# Swapping side chains in a nanobody against PilT

The target is the twitching motility protein PilT from Rickettsiales.

Target sequence: MKAVFDTNILIDYLSGNLLTYKELKLYKNPQISIITKMEILVGASKDNQEMIREFLDNFTIINLNEEIAEVTVGIRKEHKIKLPDAIIWATAKYSNSLLITRNTKDFPAQAPDIKIPYNI

Starting nanobody, numbered sequentially along the chain: EVQLVESGGGVVQPGRSLRLSCAASGFLIMFYYMHWVRQAPGKGLEWIGNISPRGTTYYNPSLKSLVTISRDDSTNTLYLQMNSLRAEDTAIYYCARQRVSLSGPSGGVFDYWGKGTLVTVSS

Structure prediction before any mutation:
């Protein structure tokens, strides 16, 4: 099974969360949206940019394309979620993957393609 | 918890080769710069080299021709291959994880170390 990891999961991992480690090891080819890469790099200091880029490069990074954009529009019409989150979820759908996230506030947790791996 | 456990040390004769292992748990080594460092008796720490998340290796120039760092992501294990061992290679060998942080100090900061494995090169 393939997985796209939401930004909050990567932040958990960088903070040393052992439950995140257990989730990441379940997937051979972990994936992230280009949106997640952007969000992580915005939060990284100048001195840490190269190290964080090295960390991110072992995820498969899925760029925004027209197919993902169309899926995003469908998500926005069906759900009241913010555009960045809609793009991340659309990326998972495009990639035939689970979305792994802790965001129960914005994502419908009962959706069959969304996984909440742990509670903090 | 994060743990690093070195193994493979022992007594070897000069000129022989030895491969050390560092088994990691609590994190995935593929996401971190991982380092080998050694300490000879009565001396300070000497950096041997590292491997980046992308798999790029860098070595102490004085040791470059004698060592190879590799990792196996499926077993979460870091390796140090040492060739043509000499008496001066007698040391405790440690593996260490480089800290990765968004905003705090990261470069040159090793946040976890193994207990070390002793290599004695003796005829």
């Amino acid at each position: 099974m393939k997985a796209v990891f939401d930004t909050n999961i990567l932040i958990d991992y960088l903070s040393g969360n052992l439950l995140t480690y257990k989730e990441l090891k379940l997937y051979k080819n972990p994936q992230i949206s280009i949106i997640t890469k952007m969000e992580i790099l915005v939060g990284a200091s100048k001195d840490n940019q190269e190290m964080i880029r090295e960390f991110l490069d072992n995820f498969t990074i899925i760029n925004l394309n027209e197919e993902i954009a169309e899926v995003t529009v469908g998500i926005r019409k069906e759900h009241k979620i913010k555009l960045p989150d809609a793009i991340i979820w659309a990326t998972a759908k495009y990639s035939n993957s689970l979305l792994i996230t802790r965001n129960t506030k914005d994502f419908p947790a009962q959706a069959p393609d969304i996984k909440i791996p742990y509670n903090i | 918890e994060v743990q690093l456990v070195e193994s493979g040390g022992g007594v070897v004769q000069p000129g022989r080769s030895l491969r050390l292992s560092c088994a990691a748990s609590g994190f995935l080594i593929m996401f971190y710069y991982m380092h080998w460092v050694r300490q000879a008796p009565g001396k300070g720490l000497e950096w041997i080299g590292n491997i980046s998340p992308r798999g790029t290796t860098y070595y102490n120039p004085s040791l470059k021709s004698l060592v190879t760092i590799s990792r196996d992501d499926s077993t979460n294990t870091l390796y140090l291959q040492m060739n043509s061992l000499r008496a001066e290679d007698t040391a405790i060998y440690y593996c260490a994880r480089q800290r990765v942080s968004l905003s705090g100090p990261s470069g040159g900061v090793f946040d976890y170390w193994g207990k070390g494995t002793l290599v004695t090169v003796s005829s």

All structures and outcomes here are computed rather than measured, with each effect judged by comparing how the predicted interfaces score.

## 1. Leucine 28 to phenylalanine

The first candidate swaps leucine 28 to phenylalanine in the nanobody's CDR1 loop. Leu28 rests against target Tyr21 and Leu24 and makes a backbone hydrogen bond to target Tyr13.

Predicted affinity falls sharply, and the starting design remains the parent. The complex is too uncertain to show what Phe28 touches. A rigid ring may be harder to accommodate in this particular sequence, but no contacts establish that.

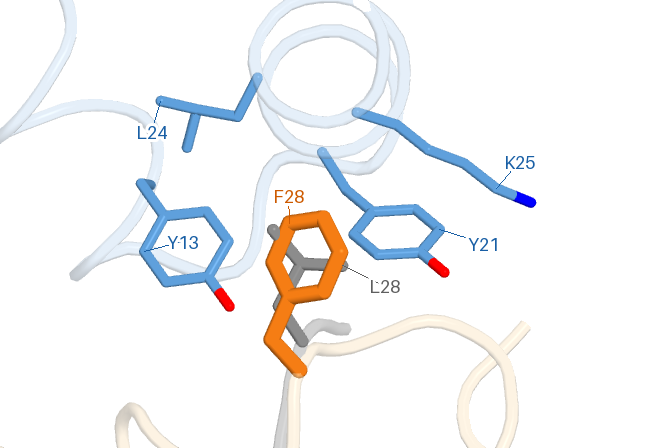
Leucine 28 to phenylalanine beside target Tyr13, Tyr21, Leu24 and Lys25, with the old side chain gray, the new one orange and target residues blue. In every panel, a dashed line is a polar contact in that particular model; a bond that most other predictions lack is treated as absent in the text.

## 2. Phenylalanine 27 to glutamate, serine 101 to tyrosine

Phe27 in CDR1 only grazes target Tyr13 and Tyr21, while Ser101 in CDR3 makes a backbone hydrogen bond to target Asn48.

The pair is predicted to be strongly deleterious and is dropped. No reliable binding arrangement emerges. Glutamate may remove hydrophobic support within CDR1, or tyrosine may crowd CDR3, but the effects cannot be separated.

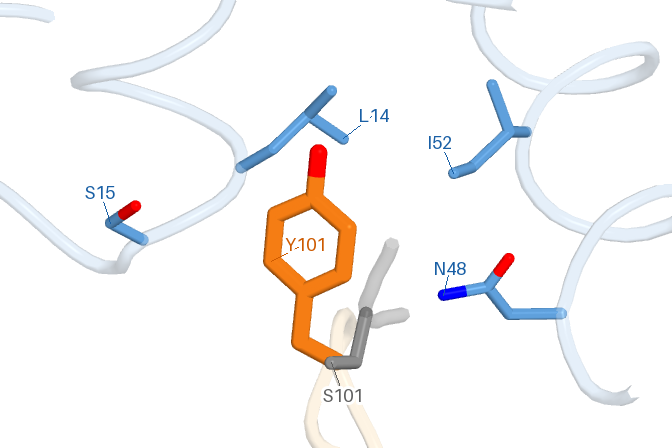
Serine 101 to tyrosine, with target Leu14, Ser15, Asn48 and Ile52.

## 3. Arginine 99 to glutamate

This swap reverses a charge in CDR3, where Arg99 has only marginal contact with target Met51.

It is expected to hurt badly, so the parent keeps arginine. The nanobody can no longer be placed with confidence, which so small a contact does not explain. Arg99 may support the loop's shape, or a negative charge may be unwelcome near the target's acidic Glu50 and Glu54.

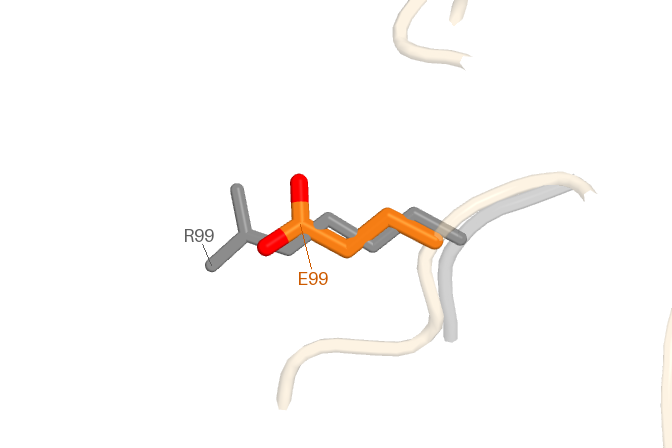
Arginine 99 to glutamate, with no target residue near enough to draw.

## 4. Proline 53 to threonine

Pro53 in CDR2 lies against target Glu54 and forms a backbone hydrogen bond to target Asn58.

This candidate is far inferior by the score and is set aside. Its placement on PilT is uncertain. Because proline restricts backbone rotation, it plausibly holds CDR2 in a shape that suits this target helix.

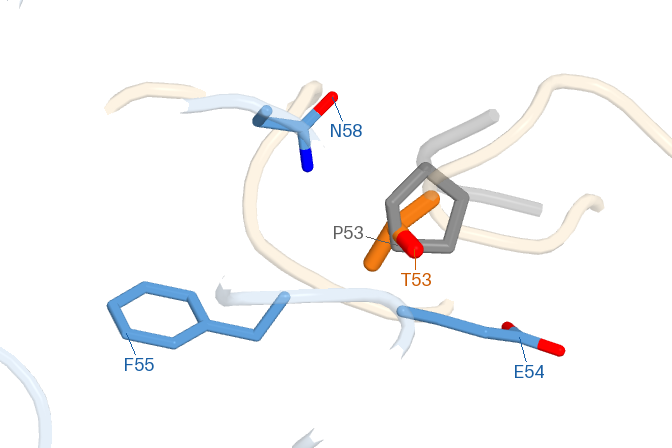
Proline 53 to threonine, with target Glu54, Phe55 and Asn58.

## 5. Serine 52 to arginine

Ser52 in CDR2 hydrogen-bonds to target Glu54. The swap puts a long, positively charged side chain in its place.

Predicted affinity rises, and this candidate becomes the parent. Arg52 lies along target Glu54 and forms a salt bridge with target Glu50. These glutamates sit about a helical turn apart, and arginine probably suits them because it has both the opposite charge and the reach that serine lacks.

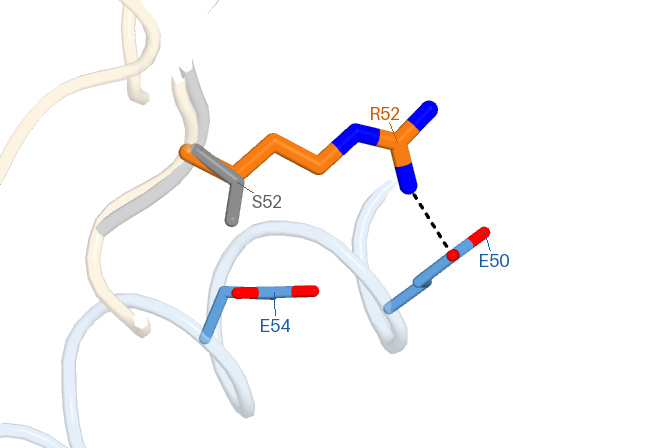
Serine 52 to arginine, with target Glu50 and Glu54.

## 6. Tyrosine 32 to valine, proline 53 to serine

Tyr32 in CDR1 leans on target Tyr13. Pro53 in CDR2 still meets target Glu54 and keeps its backbone bond to target Asn58.

Together the swaps are predicted to impair binding, and neither is kept. Val32 finds no lasting partner. Ser53 hydrogen-bonds to target Glu54, and binder Arg52 trades packing for a salt bridge with that glutamate. In CDR3, Val100 loses target Leu14 and Ser106 loses target Met51. The new polar bonds apparently fail to repay the lost packing.

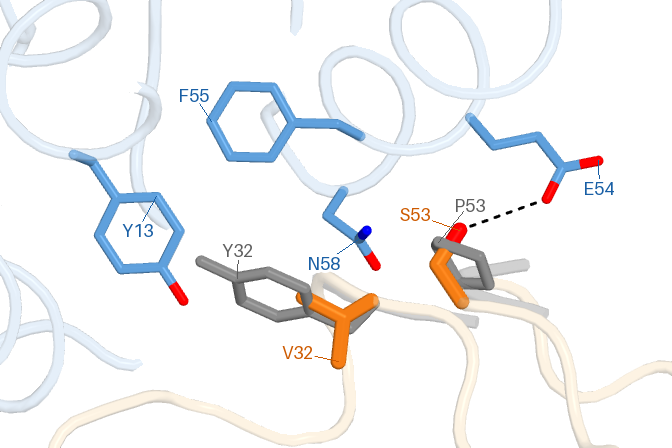
Proline 53 to serine and tyrosine 32 to valine, with target Tyr13, Glu54, Phe55 and Asn58.

## 7. Leucine 28 to phenylalanine, serine 106 to leucine

In this parent, Leu28 touches target Tyr21, Leu24 and Lys25 and has its backbone bond to target Tyr13. Ser106 in CDR3 hydrogen-bonds to target Asn48 and sits against target Met51.

The combination is expected to hurt, so the parent stands. Phe28 keeps all of leucine's partners, while Leu106 touches target Asn48 and Met51 without the hydrogen bond. In CDR2, Pro53 loses its bond to target Asn58 and Arg54 its packing against target Asp57. These losses may explain the decline, though neither swap is isolated.

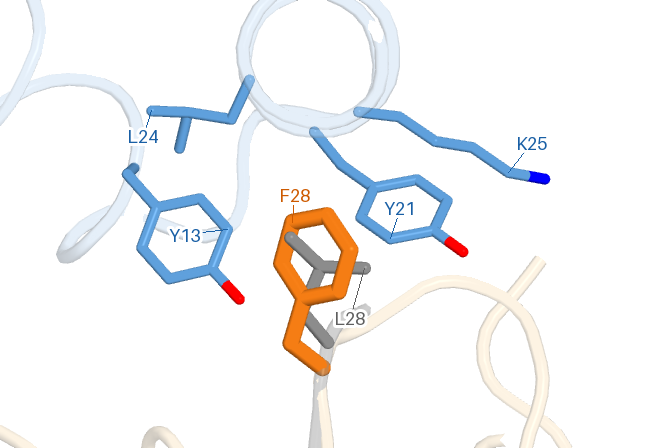
Leucine 28 to phenylalanine, with target Tyr13, Tyr21, Leu24 and Lys25.

## 8. Phenylalanine 31 to proline, arginine 99 to asparagine

Phe31 in CDR1 nestles among target Tyr13, Phe55, Asn58 and Phe59. Binder Arg99 merely brushes target Met51.

Predicted affinity falls steeply, and both swaps are discarded. There is no dependable structure to inspect. Proline removes a ring from a largely aromatic patch and constrains the backbone, a plausible cause, but losing Arg99 could also contribute.

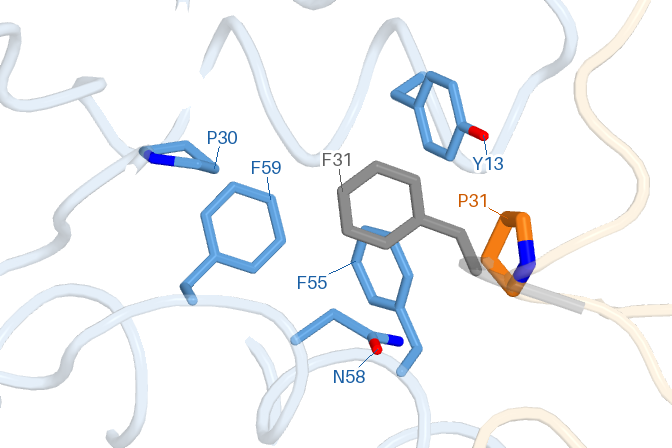
Phenylalanine 31 to proline, with target Tyr13, Pro30, Phe55, Asn58 and Phe59.

## 9. Valine 100 to aspartate, leucine 102 to tryptophan

Both swaps are in CDR3. Val100 contacts target Leu14 and Met51. Leu102 fits against target Leu14, Ala44 and Ile52, with backbone hydrogen bonds to target Ser45 and Asn48.

This candidate is predicted to impair binding severely and goes no further. Its contacts cannot be assigned reliably. Burying aspartate against hydrophobic residues is costly, and tryptophan may be too large for leucine's space, so either could be responsible.

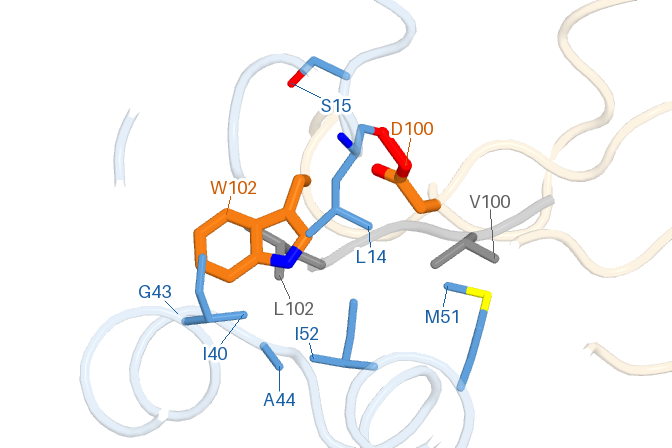
Leucine 102 to tryptophan and valine 100 to aspartate, with target Leu14, Ser15, Ile40, Gly43, Ala44, Met51 and Ile52.

## 10. Leucine 102 to valine, glycine 104 to alanine

This time binder Leu102, which reaches target Leu14, Ala44 and Ile52, is shortened. Nearby Gly104, which makes a backbone hydrogen bond to target Asn48, gains a methyl group.

By the score the result is far inferior, leaving the parent unchanged. The prediction settles on no trustworthy complex. Valine may fall short of the hydrophobic patch, or the loop may need a backbone turn that glycine makes more easily.

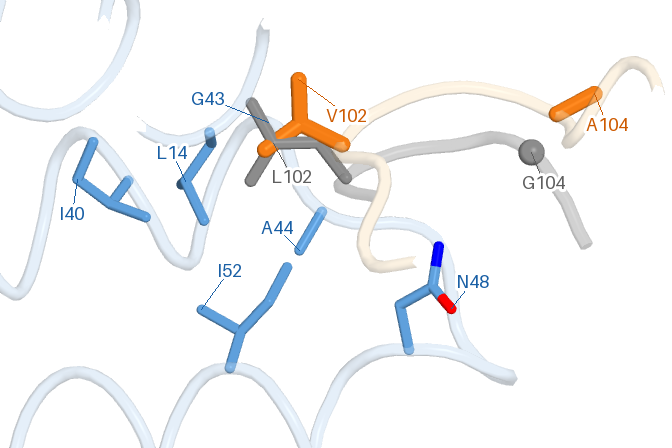
Leucine 102 to valine and glycine 104 to alanine, with target Leu14, Ile40, Gly43, Ala44, Asn48 and Ile52.

## 11. Glycine 26 to isoleucine, arginine 54 to tyrosine

Gly26 in CDR1 skims target Leu18 and Tyr21. Binder Arg54 in CDR2 lies against target Glu54 and Asp57, forming a salt bridge with the latter.

A strongly deleterious effect is predicted, and the pair is dropped. The binding geometry is unresolved. Tyrosine cannot replace the salt bridge, which may matter on this acidic surface, and isoleucine could also strain CDR1.

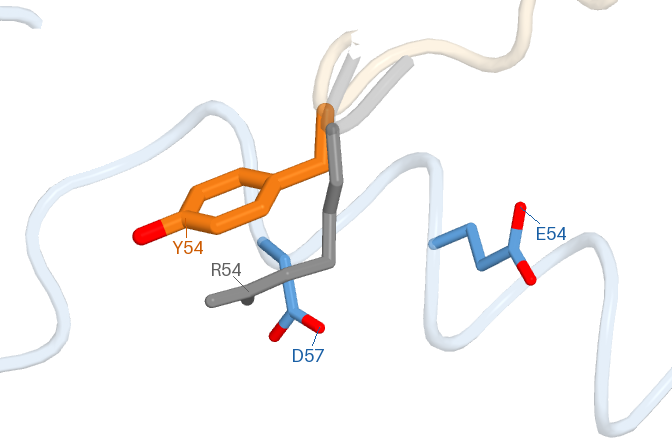
Arginine 54 to tyrosine, with target Glu54 and Asp57.

## 12. Methionine 30 to serine, glycine 107 to serine

Met30 in CDR1 rests on target Asn58 and makes a backbone hydrogen bond to it. Gly107 in CDR3 hardly reaches target Met51.

The swaps are predicted to be beneficial, and both join Arg52 in the new parent. Ser30 keeps the backbone bond and adds a side-chain hydrogen bond to target Asn58, while Ser107 has no persistent target contact. Binder Arg52 gains a salt bridge with target Glu54.

There are losses too: binder Tyr32 and Arg54 stop packing against target Tyr13 and Asp57, respectively, and binder Pro53 loses its bond to target Asn58. A small polar partner may suit that asparagine better than methionine does, but an indirect effect of Ser107 remains possible.

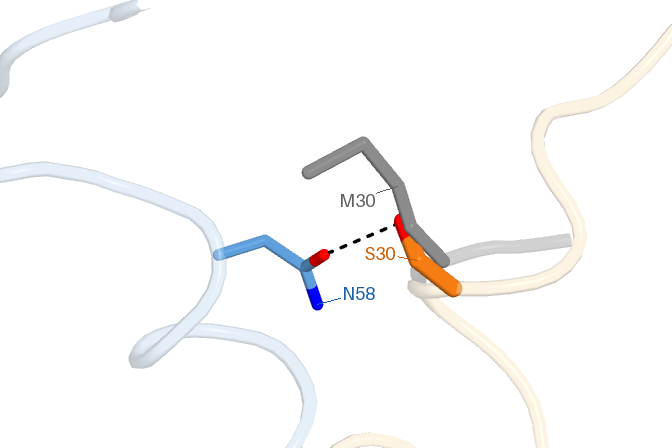
Methionine 30 to serine, with target Asn58.

## 13. Leucine 28 to phenylalanine, serine 103 to aspartate

Binder Leu28 now packs only against target Tyr21, while retaining its backbone bond to target Tyr13. Ser103 in CDR3 sits at the fringe of target Gly43, Ser45 and Asn48.

This pair is predicted to improve binding and is carried forward. Phe28 keeps the backbone bond and spreads across target Tyr13, Tyr21, Leu24 and Lys25, whereas Asp103 stays peripheral. Binder Tyr32 regains target Tyr13, and binder Leu102 loses a backbone bond to target Ser45, though their main chains stay bonded.

Broader aromatic packing is a plausible reason, but Asp103 may contribute. Phe28 was also in candidates 1 and 7, both inferior by the score, so its value seems to depend on the surrounding sequence.

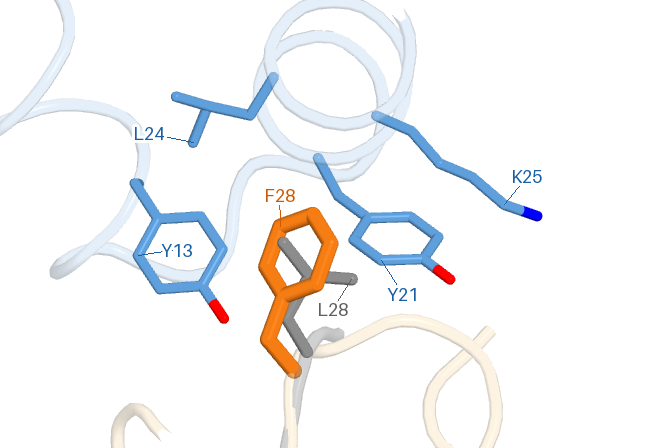
Leucine 28 to phenylalanine, among target Tyr13, Tyr21, Leu24 and Lys25.

## 14. Serine 106 to leucine

This swap now comes alone. In the current parent, Ser106 touches target Met51 and no longer hydrogen-bonds to target Asn48.

Predicted affinity falls, so serine stays. Leu106 contacts both target Asn48 and Met51, but target Glu54 loses its salt bridge with binder Arg52 and its backbone bond with binder Arg54. CDR2 also lost contacts in candidate 7, suggesting that bulk here shifts how the nanobody sits.

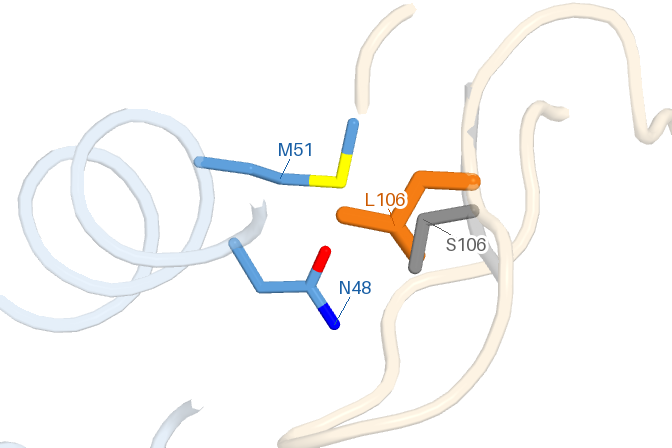
Serine 106 to leucine, with target Asn48 and Met51.

## 15. Tyrosine 33 to lysine, arginine 99 to glutamine

Tyr33 in CDR1 covers target Met51 and Glu54 and hydrogen-bonds to the glutamate. Binder Arg99 remains at the edge of target Met51.

The candidate is expected to hurt greatly and is not kept. Lys33 retains only target Met51, and Gln99 has no stable target contact. Binder Val100 and Ser106 both lose that methionine, and binder Arg54 loses its backbone bond to target Glu54.

New contacts from binder Pro53 to target Met51 and binder Leu102 to target Ser45 apparently do not compensate. Tyrosine's ring and hydroxyl may fit better than a flexible positive charge, although every candidate replacing Arg99 is far inferior by the score.

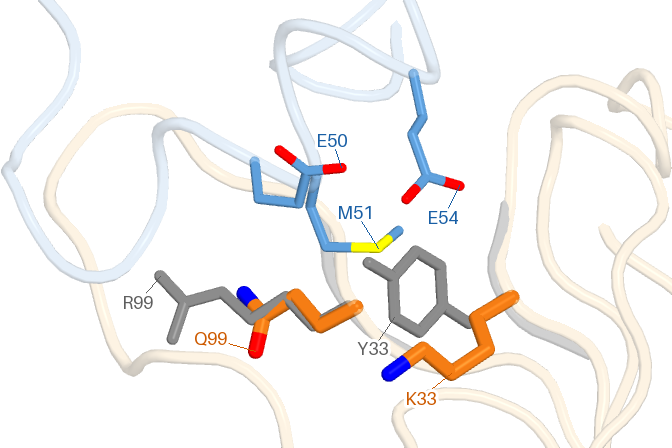
Tyrosine 33 to lysine and arginine 99 to glutamine, with target Glu50, Met51 and Glu54.

## What the predictions favor

Candidate 13 is the best overall, with predicted affinity far above the start. It carries leucine 28 to phenylalanine, methionine 30 to serine, serine 52 to arginine, serine 103 to aspartate and glycine 107 to serine.

Final nanobody: EVQLVESGGGVVQPGRSLRLSCAASGFFISFYYMHWVRQAPGKGLEWIGNIRPRGTTYYNPSLKSLVTISRDDSTNTLYLQMNSLRAEDTAIYYCARQRVSLDGPSSGVFDYWGKGTLVTVSS

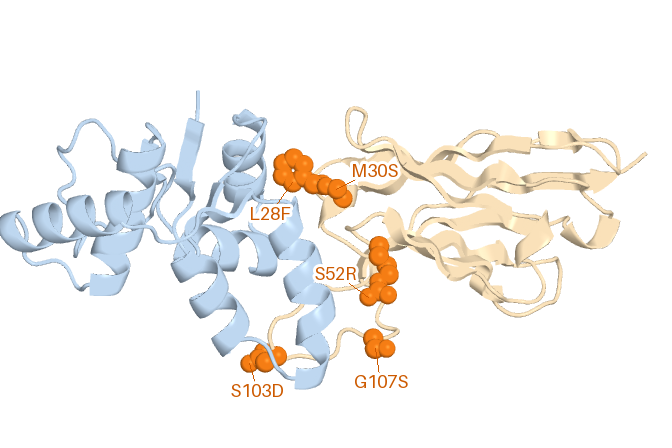
The whole final complex, with the target pale blue, the binder pale orange and side chains that differ from the start as orange spheres.

Opposite target Glu50, Glu54 and Asp57, the predictions favor long, positive side chains at binder positions 52 and 54, with proline between them. Arg52 is the only predicted gain isolated by a single swap.

In CDR1 they favor aromatic rings: Phe31 against target Tyr13, Phe55 and Phe59, Tyr32 against target Tyr13, and Tyr33 against target Met51 and Glu54. Small, polar Ser30 beside target Asn58 is favored together with binder Ser107. Phe28 is favored only in the final background, alongside binder Asp103.

In CDR3 they favor moderately sized hydrophobic residues, Val100 and Leu102, on the patch formed by target Leu14, Ala44, Met51 and Ile52. Small residues at binder positions 101, 104 and 106 appear to suit the surface around target Asn48.

Single swaps argue against threonine at binder position 53, glutamate at 99 and leucine at 106. Paired swaps, less decisively, argue against removing the CDR1 rings or Arg54, placing a charge at 100, or resizing Leu102. The predictions also favor keeping binder Arg99, despite how little of the target it touches.